# Side-chain swaps in a minibinder against a PepSY domain-containing protein

Target, a PepSY domain-containing protein from Pseudomonadota: MKTLITLLTATALTATPALAQNKAAQKRAEQKAASEALARGEILPIVKVLEIATGIVPGDVLKVKLEREPFGFKYEVKILAKNGRVREVEIDARNGKLLKIEDD

Starting minibinder, 91 residues: SDDPMEFAIPTPGQAEERRRQFVERMRRLPAEDREAFREDLELRVLAAGVPPEDIARVRRLAEEGRGEEAAAEAFRVIFRQVQGFRRRKAQ

Backbone model:
């Protein structure tokens, strides 16, 4: 094994694992906050959000994402609308209020 | 994506393949990743809004080290919840 490649590989691996561990820890913390909020009934479950979102934008639900925000949590619901475009409906996870609709 | 806060909504025709993928992910996990996987399962069952007894059953299986069974049961109870939503929209 060439000495230069080993040195560069070791340096990159050291920095990369540390950054990956920090991102992983943050993601686990957000995951735990979401689980606690769901368990306490502070945010709506997915099925309720799907009912709200498809009532606003009729279509086939492709994906739902729960995201942490400074104000709390939001759901992003990707819907394949009848016109063939994917639209993203953003819902406040606490109360089901529409935050935004975006074209994907 | 394996983001635990991102939920793909499988169709009935996709259900068996998605179940197998979910269980196989558990089978292949190194020991150091199993706690994260248990947390992922718990988030998914909570987010689906399944009854408390189903949550408790999945948690118990996971805590007993029966990870493949926990994954299979989690998928089953979540899929049932989503199928209920789909039947209501289809009617």
């Amino acid at each position: 094994m060439k000495t230069l490649i080993t040195l560069l590989t070791a340096t990159a691996l050291t920095a990369t694992p540390a950054l990956a561990q920090n991102k992983a820890a943050q993601k686990r913390a957000e995951q735990k906050a979401a689980s606690e909020a769901l368990a306490r009934g502070e945010i709506l479950p997915i099925v309720k959000v799907l009912e709200i979102a498809t009532g606003i934008v009729p279509g086939d639900v492709l994906k739902v994402k729960l995201e942490r925000e400074p104000f709390g949590f939001k759901y992003e619901v990707k819907i394949l609308a009848k016109n063939g475009r994917v639209r993203e409906v953003e819902i406040d996870a606490r109360n089901g209020k529409l935050l935004k609709i975006e074209d994907d | 994506s394996d983001d635990p806060m991102e939920f793909a909504i499988p169709t009935p025709g996709q259900a068996e393949e998605r179940r197998r993928q979910f269980v196989e992910r558990m089978r292949r996990l190194p020991a150091e990743d199993r706690e994260a996987f248990r947390e992922d399962l718990e988030l998914r069952v909570l987010a689906a809004g399944v009854p408390p007894e189903d949550i408790a059953r999945v948690r118990r299986l996971a805590e007993e080290g029966r990870g493949e069974e926990a994954a299979a049961e989690a998928f089953r109870v979540i899929f049932r919840q989503v199928q209920g939503f789909r039947r209501r929209k289809a009617q």

The site includes a helical stretch of the target from K27 to A39, a second from I46 to T54, and a strand running through V64 and L66. The starting binder pairs its backbone with that strand through M5 and F7. Its helix 2 lays L43, L46 and A47 against the target's A34, L38 and I46, while F85 in helix 4 covers the target's V47 and L50. Salt bridges flank these nonpolar patches.

All structures here are modelled, and every effect on binding is a computational judgment of the predicted interface, not a measurement. Each mutant is built from and compared with the incumbent, the best design up to that point. Swaps always refer to binder residues.

## E39Q

E39Q leaves computed binding essentially unchanged. In helix 2, E39 forms salt bridges with the target's R28 and K32 and a hydrogen bond to the backbone of Q31. Neutral glutamine keeps no steady target contact, suggesting that these links add little, as is common for charge pairs exposed to water. The starting design remains the incumbent.

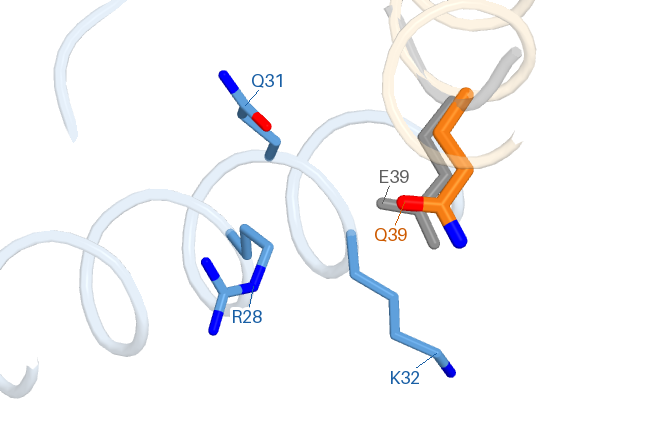
E39Q near target R28, Q31 and K32, with the old side chain gray, the new one orange and target residues blue. Only one of the repeated predictions is pictured each time, with dashes for its possible hydrogen bonds; some don't hold up in repeat predictions, and the text doesn't count them.

## D3Q and E35D

With D3Q and E35D, predicted affinity holds level. The N-terminal loop gives up the salt bridge from D3 to the target's K27, and neighboring P4 and M5 rearrange their contacts. Position 35 in helix 2 only grazes the target's R28 with either acid. Another salt bridge appears dispensable, and neither swap is kept.

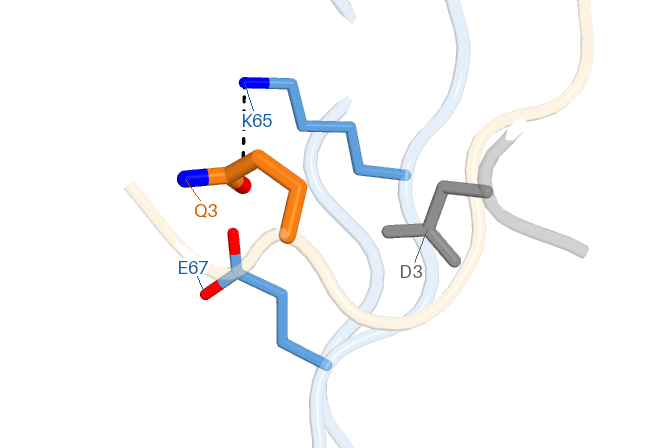
D3Q with target K65 and E67, the old binder superimposed on the new pose.

## F7D and E39D

The F7D and E39D mutant underperforms in silico. F7, in the binder's strand, packs against the target's I46 and V64 and shares a backbone hydrogen bond with V64. Aspartate loses these contacts and lies against K63 instead, the pose shifts, and binder I9 leaves V64. D39 still pairs with the target's R28. Since position 39 tolerated losing its charge altogether, the likelier cause is an acid at the nonpolar position 7. Both swaps are dropped.

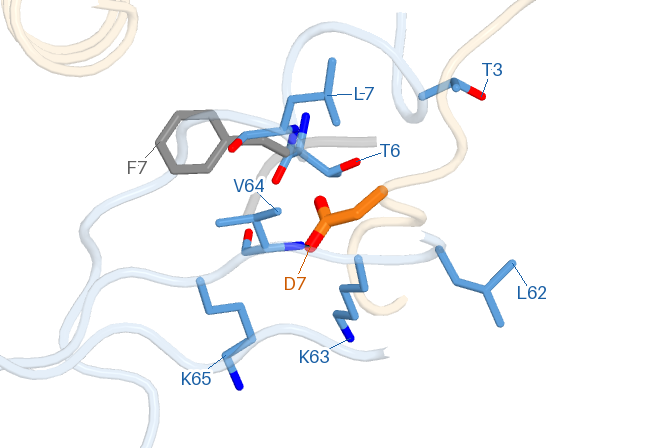
F7D with target T3, T6, L7 and L62 to K65, the old binder superimposed on the new pose.

## E39N

E39N makes no appreciable difference to computed binding. Asparagine forms neither of the glutamate's salt bridges and only brushes the target's Q31. This agrees with E39Q, and the incumbent stands.

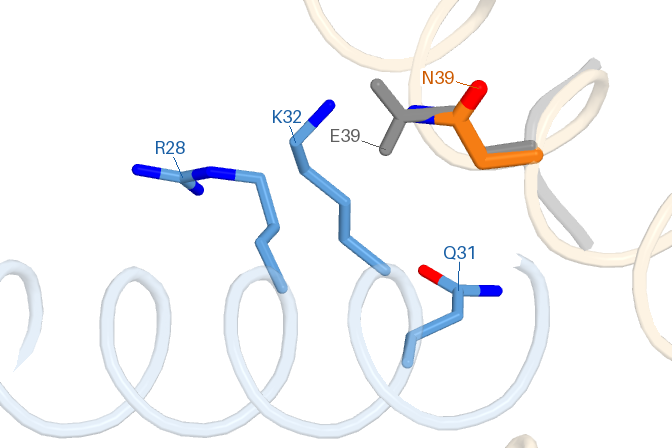
E39N beside target R28, Q31 and K32.

## F7M and F85W

Together, F7M and F85W are predicted to boost binding. M7 preserves the backbone hydrogen bond to the target's V64 and the packing on I46, though it no longer packs on V64. In helix 4, W85 retains the phenylalanine's contacts with target V47, L50 and E51 and extends to T54 and V61. The larger ring plausibly buries more of this surface, although this mutant alone cannot separate the swaps. It becomes the incumbent.

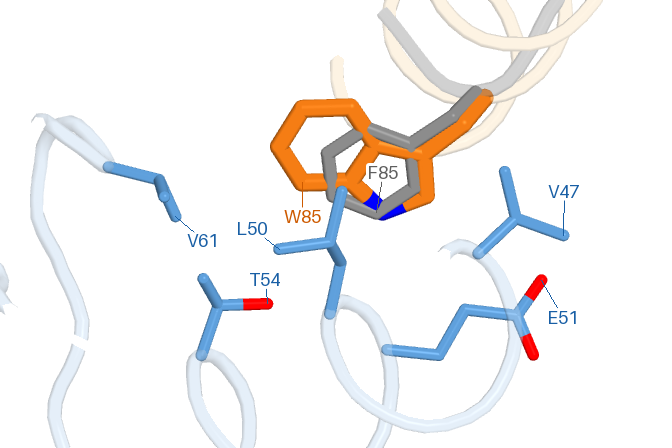
F85W against target V47, L50, E51, T54 and V61.

## A36H and A48E

On introducing A36H and A48E, predicted affinity falls sharply. Both alanines sit at the margin of the interface in helix 2, A36 near the target's R28 and A48 near P45 and V47. The mutant cannot be placed reliably on the target, so its contacts are unknown. A carboxylate beside nonpolar residues may be costly, but the histidine could also be responsible. Neither is retained.

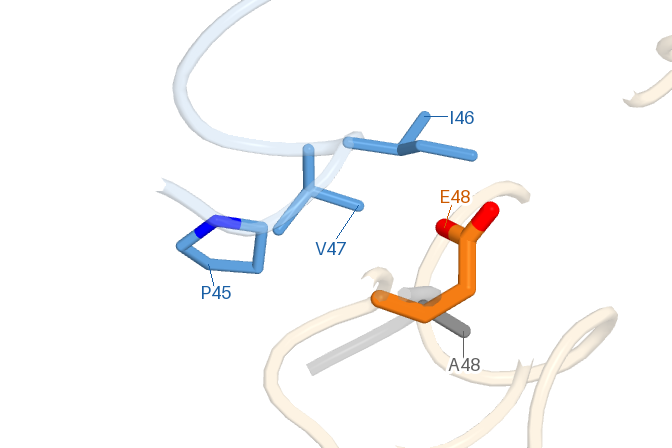
A48E near target P45, I46 and V47, the mutant superimposed on the earlier design's pose.

## L43Q and A47D

L43Q with A47D ranks far lower. In the incumbent, L43 rests on the target's Q31 and A34, while A47 packs on I46 and shares a backbone hydrogen bond with it. Again no trustworthy pose emerges. Polar groups on this face of helix 2 would probably have to shed water without finding good partners. The pair is discarded.

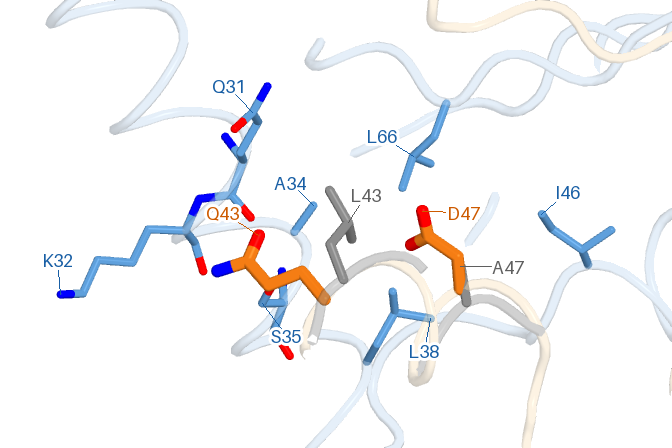
L43Q and A47D among target Q31, K32, A34, S35, L38, I46 and L66, the mutant superimposed on the earlier design's pose.

## A8D and W85M

When A8D is combined with W85M, computed binding goes down steeply. In the strand, D8 gains a salt bridge with the target's K63, which alanine had hardly reached. M85 keeps target L50 and E51 but loses V47, T54 and V61, and binder I9 moves from V64 to V61 and L62. The loss of the broad aromatic surface is a likely cause, though D8 may contribute. The incumbent is unchanged.

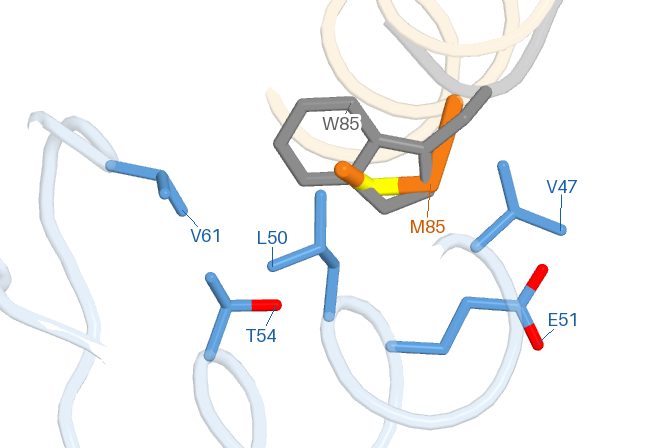
W85M with target V47, L50, E51, T54 and V61.

## D3H and A47F

D3H plus A47F is predicted to diminish binding greatly. H3 settles against the target's K65 and E67. F47 keeps the backbone hydrogen bond and packing with target I46 and adds L38, L66 and Y75, but the pose shifts. Binder L46 loses the target's A39, and binder D2 approaches the like-charged E30. The ring may be too bulky for the space that alanine occupies, so that its extra contacts come at the expense of overall fit. Neither swap is carried forward.

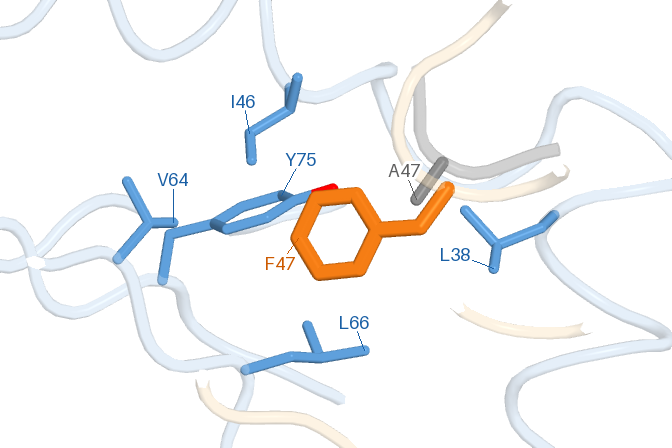
A47F among target L38, I46, V64, L66 and Y75.

## M5L

With M5L alone, predicted affinity falls. Like methionine, leucine at this loop position packs on the target's E30, Q31 and L66 and keeps the backbone hydrogen bond to L66. The contacts do not explain the decline, though an unbranched, flexible side chain may simply fit better. M5 stays.

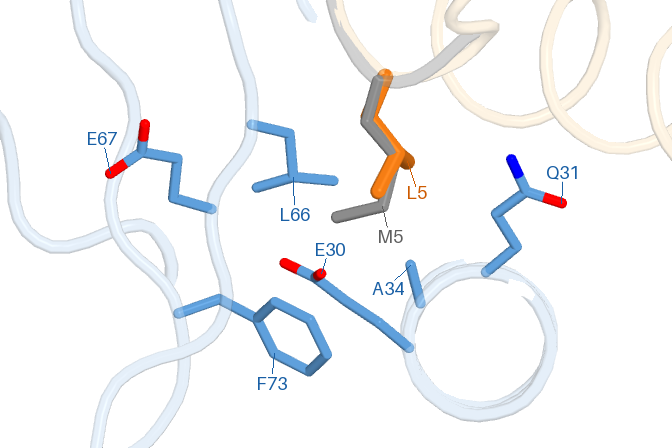
M5L with target E30, Q31, A34, L66, E67 and F73.

## P30R

The P30R mutant outperforms the incumbent in silico. Position 30, in helix 1, has no lasting target contact as either proline or arginine, and the only new packing is between binder I9 and the target's V61. Any benefit is presumably indirect, perhaps through the binder's conformation or charge. This mutant takes over as the incumbent.

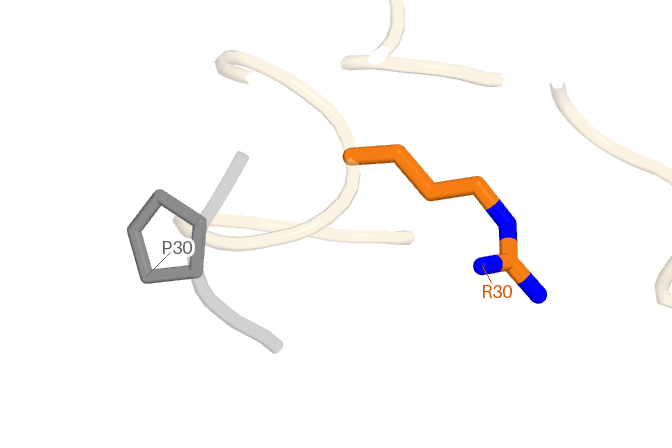
P30R, with the old binder superimposed on the new pose and no target residue near enough to draw.

## E39Q and L43Q

Pairing E39Q with L43Q makes computed binding go down markedly. Q39 loses the salt bridges to the target's R28 and K32, and Q43 keeps only S35, giving up Q31 and A34. E39Q alone was neutral in the starting design, which points to L43Q and suggests that position 43 needs a nonpolar side chain. Both swaps are set aside.

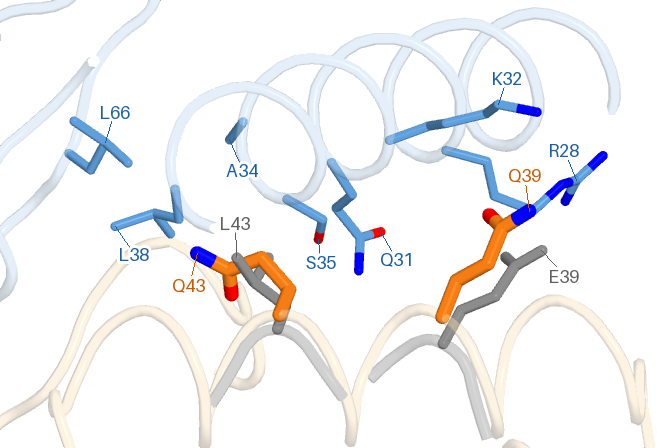
L43Q and E39Q with target R28, Q31, K32, A34, S35, L38 and L66.

## M7F

The reversion M7F ranks about level with the incumbent. Either residue packs on the target's I46 and hydrogen-bonds through its backbone to V64. With phenylalanine, binder I9 loses a backbone hydrogen bond to target L62 and W85 loses V61, at no evident cost. The earlier gain from F7M and F85W therefore probably came from the tryptophan. M7 is kept.

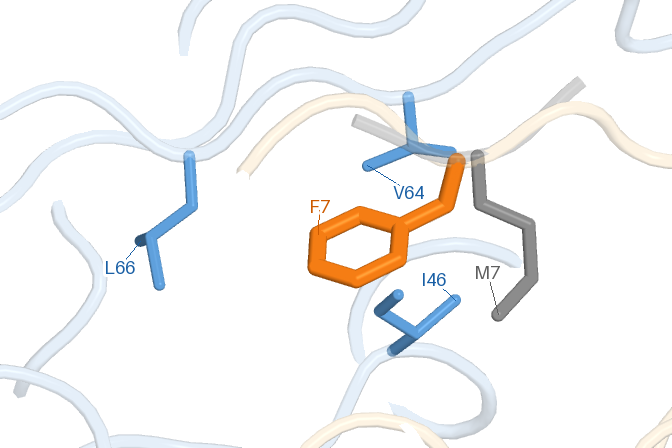
M7F beside target I46, V64 and L66.

## E6Q

Predicted affinity is steady after E6Q. This strand residue still lies against the target's K63 and K65, and a hydrogen bond to K63 replaces the salt bridge. A neutral polar group seems sufficient here, but it offers no gain, so the incumbent keeps E6.

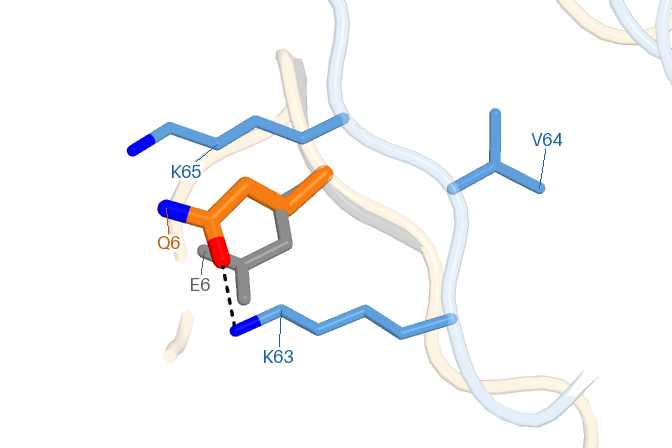
E6Q against target K63, V64 and K65.

## L43F and A48F

With L43F and A48F, predicted affinity rises. F43 keeps the target's Q31 and A34, loses S35, and reaches L38 and L66. F48 packs on target I46, where alanine only skimmed P45 and V47. Elsewhere, binder D3 gains a salt bridge with K65 and D40 a hydrogen bond to Q31, while Q81 leaves V47. Both rings plausibly bury more nonpolar surface, but their separate contributions are unknown. The double mutant becomes the incumbent.

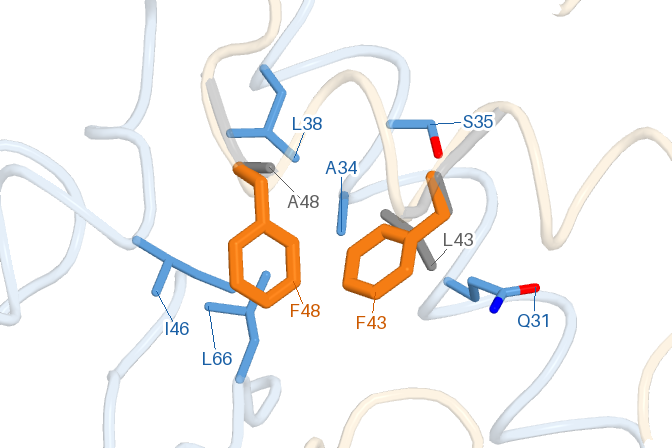
L43F and A48F among target Q31, A34, S35, L38, I46 and L66.

## A8L and E35D

A8L and E35D have no clear effect on computed binding. L8 packs on the target's K63, while neighboring E6 loses its contact with K65. D35, like the glutamate, stays at the fringe of target R28. Extra bulk on this side of the strand apparently adds little, and neither swap is adopted.

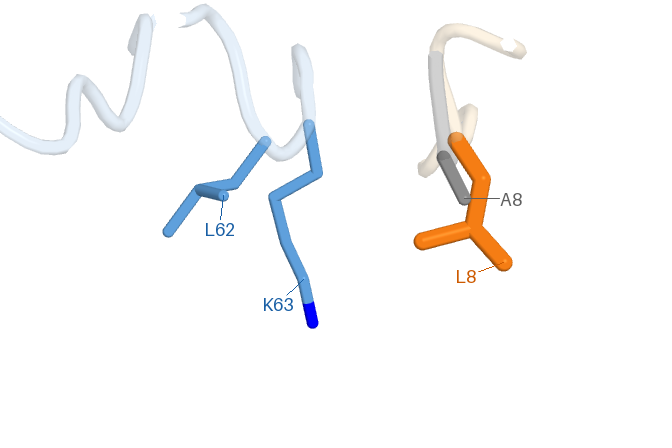
A8L next to target L62 and K63.

## D33E

In silico, D33E performs on a par with the incumbent. D33, in a loop, forms a salt bridge with the target's R28, whereas the longer glutamate finds no stable partner. This charge pair also appears expendable, and D33 remains.

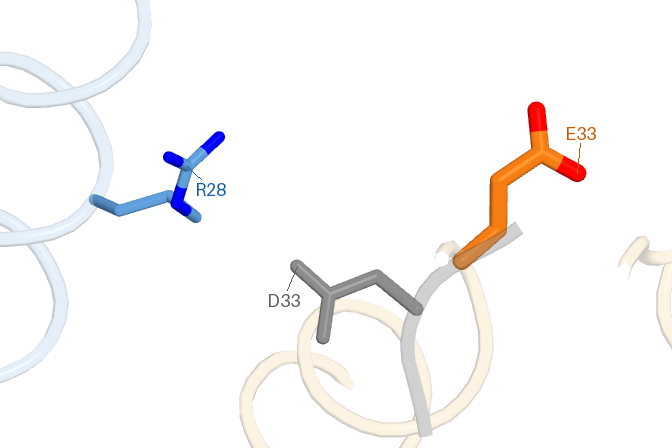
D33E near target R28.

## The final design

The best design overall carries F7M, P30R, L43F, A48F and F85W. It ranks far higher than the starting binder, and its interface is predicted with confidence.

Final sequence: SDDPMEMAIPTPGQAEERRRQFVERMRRLRAEDREAFREDLEFRVLAFGVPPEDIARVRRLAEEGRGEEAAAEAFRVIFRQVQGWRRRKAQ

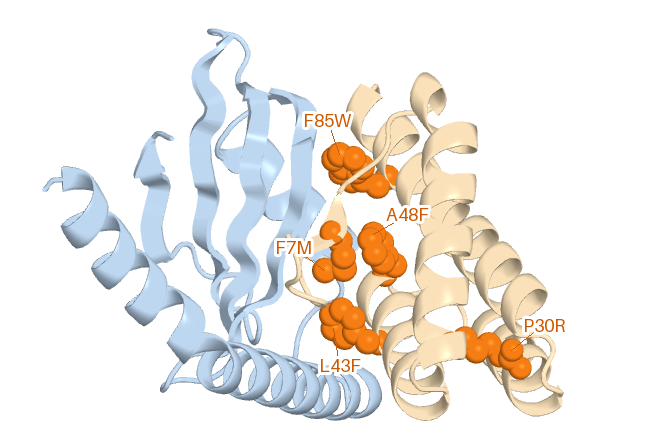
The final complex, with the target pale blue, the binder pale orange and side chains that differ from the start shown as orange spheres.

## What this target wants from a binder

The predictions favor nonpolar packing alongside backbone pairing with the target's L62, V64 and L66. In that segment of the binder, methionine is preferred to leucine at position 5, and position 7 accepts methionine or phenylalanine against target I46. On helix 2, they favor phenylalanines at 43 and 48, tested as a pair, to cover target A34, L38, L66 and I46, with a small alanine retained at 47. On helix 4, tryptophan at 85 suits the patch formed by target V47, L50 and V61. Arginine at binder position 30 is also favored, for reasons the contacts leave open.

The swaps to avoid are glutamine at 43, acids at 7, 47 or 48, a bulky ring at 47 and methionine at 85, although each was tested only alongside another change. Salt bridges from binder positions 3, 6, 33 and 39 can each be given up with little change in predicted affinity, so the models favor a close nonpolar fit over charge pairing at the rim.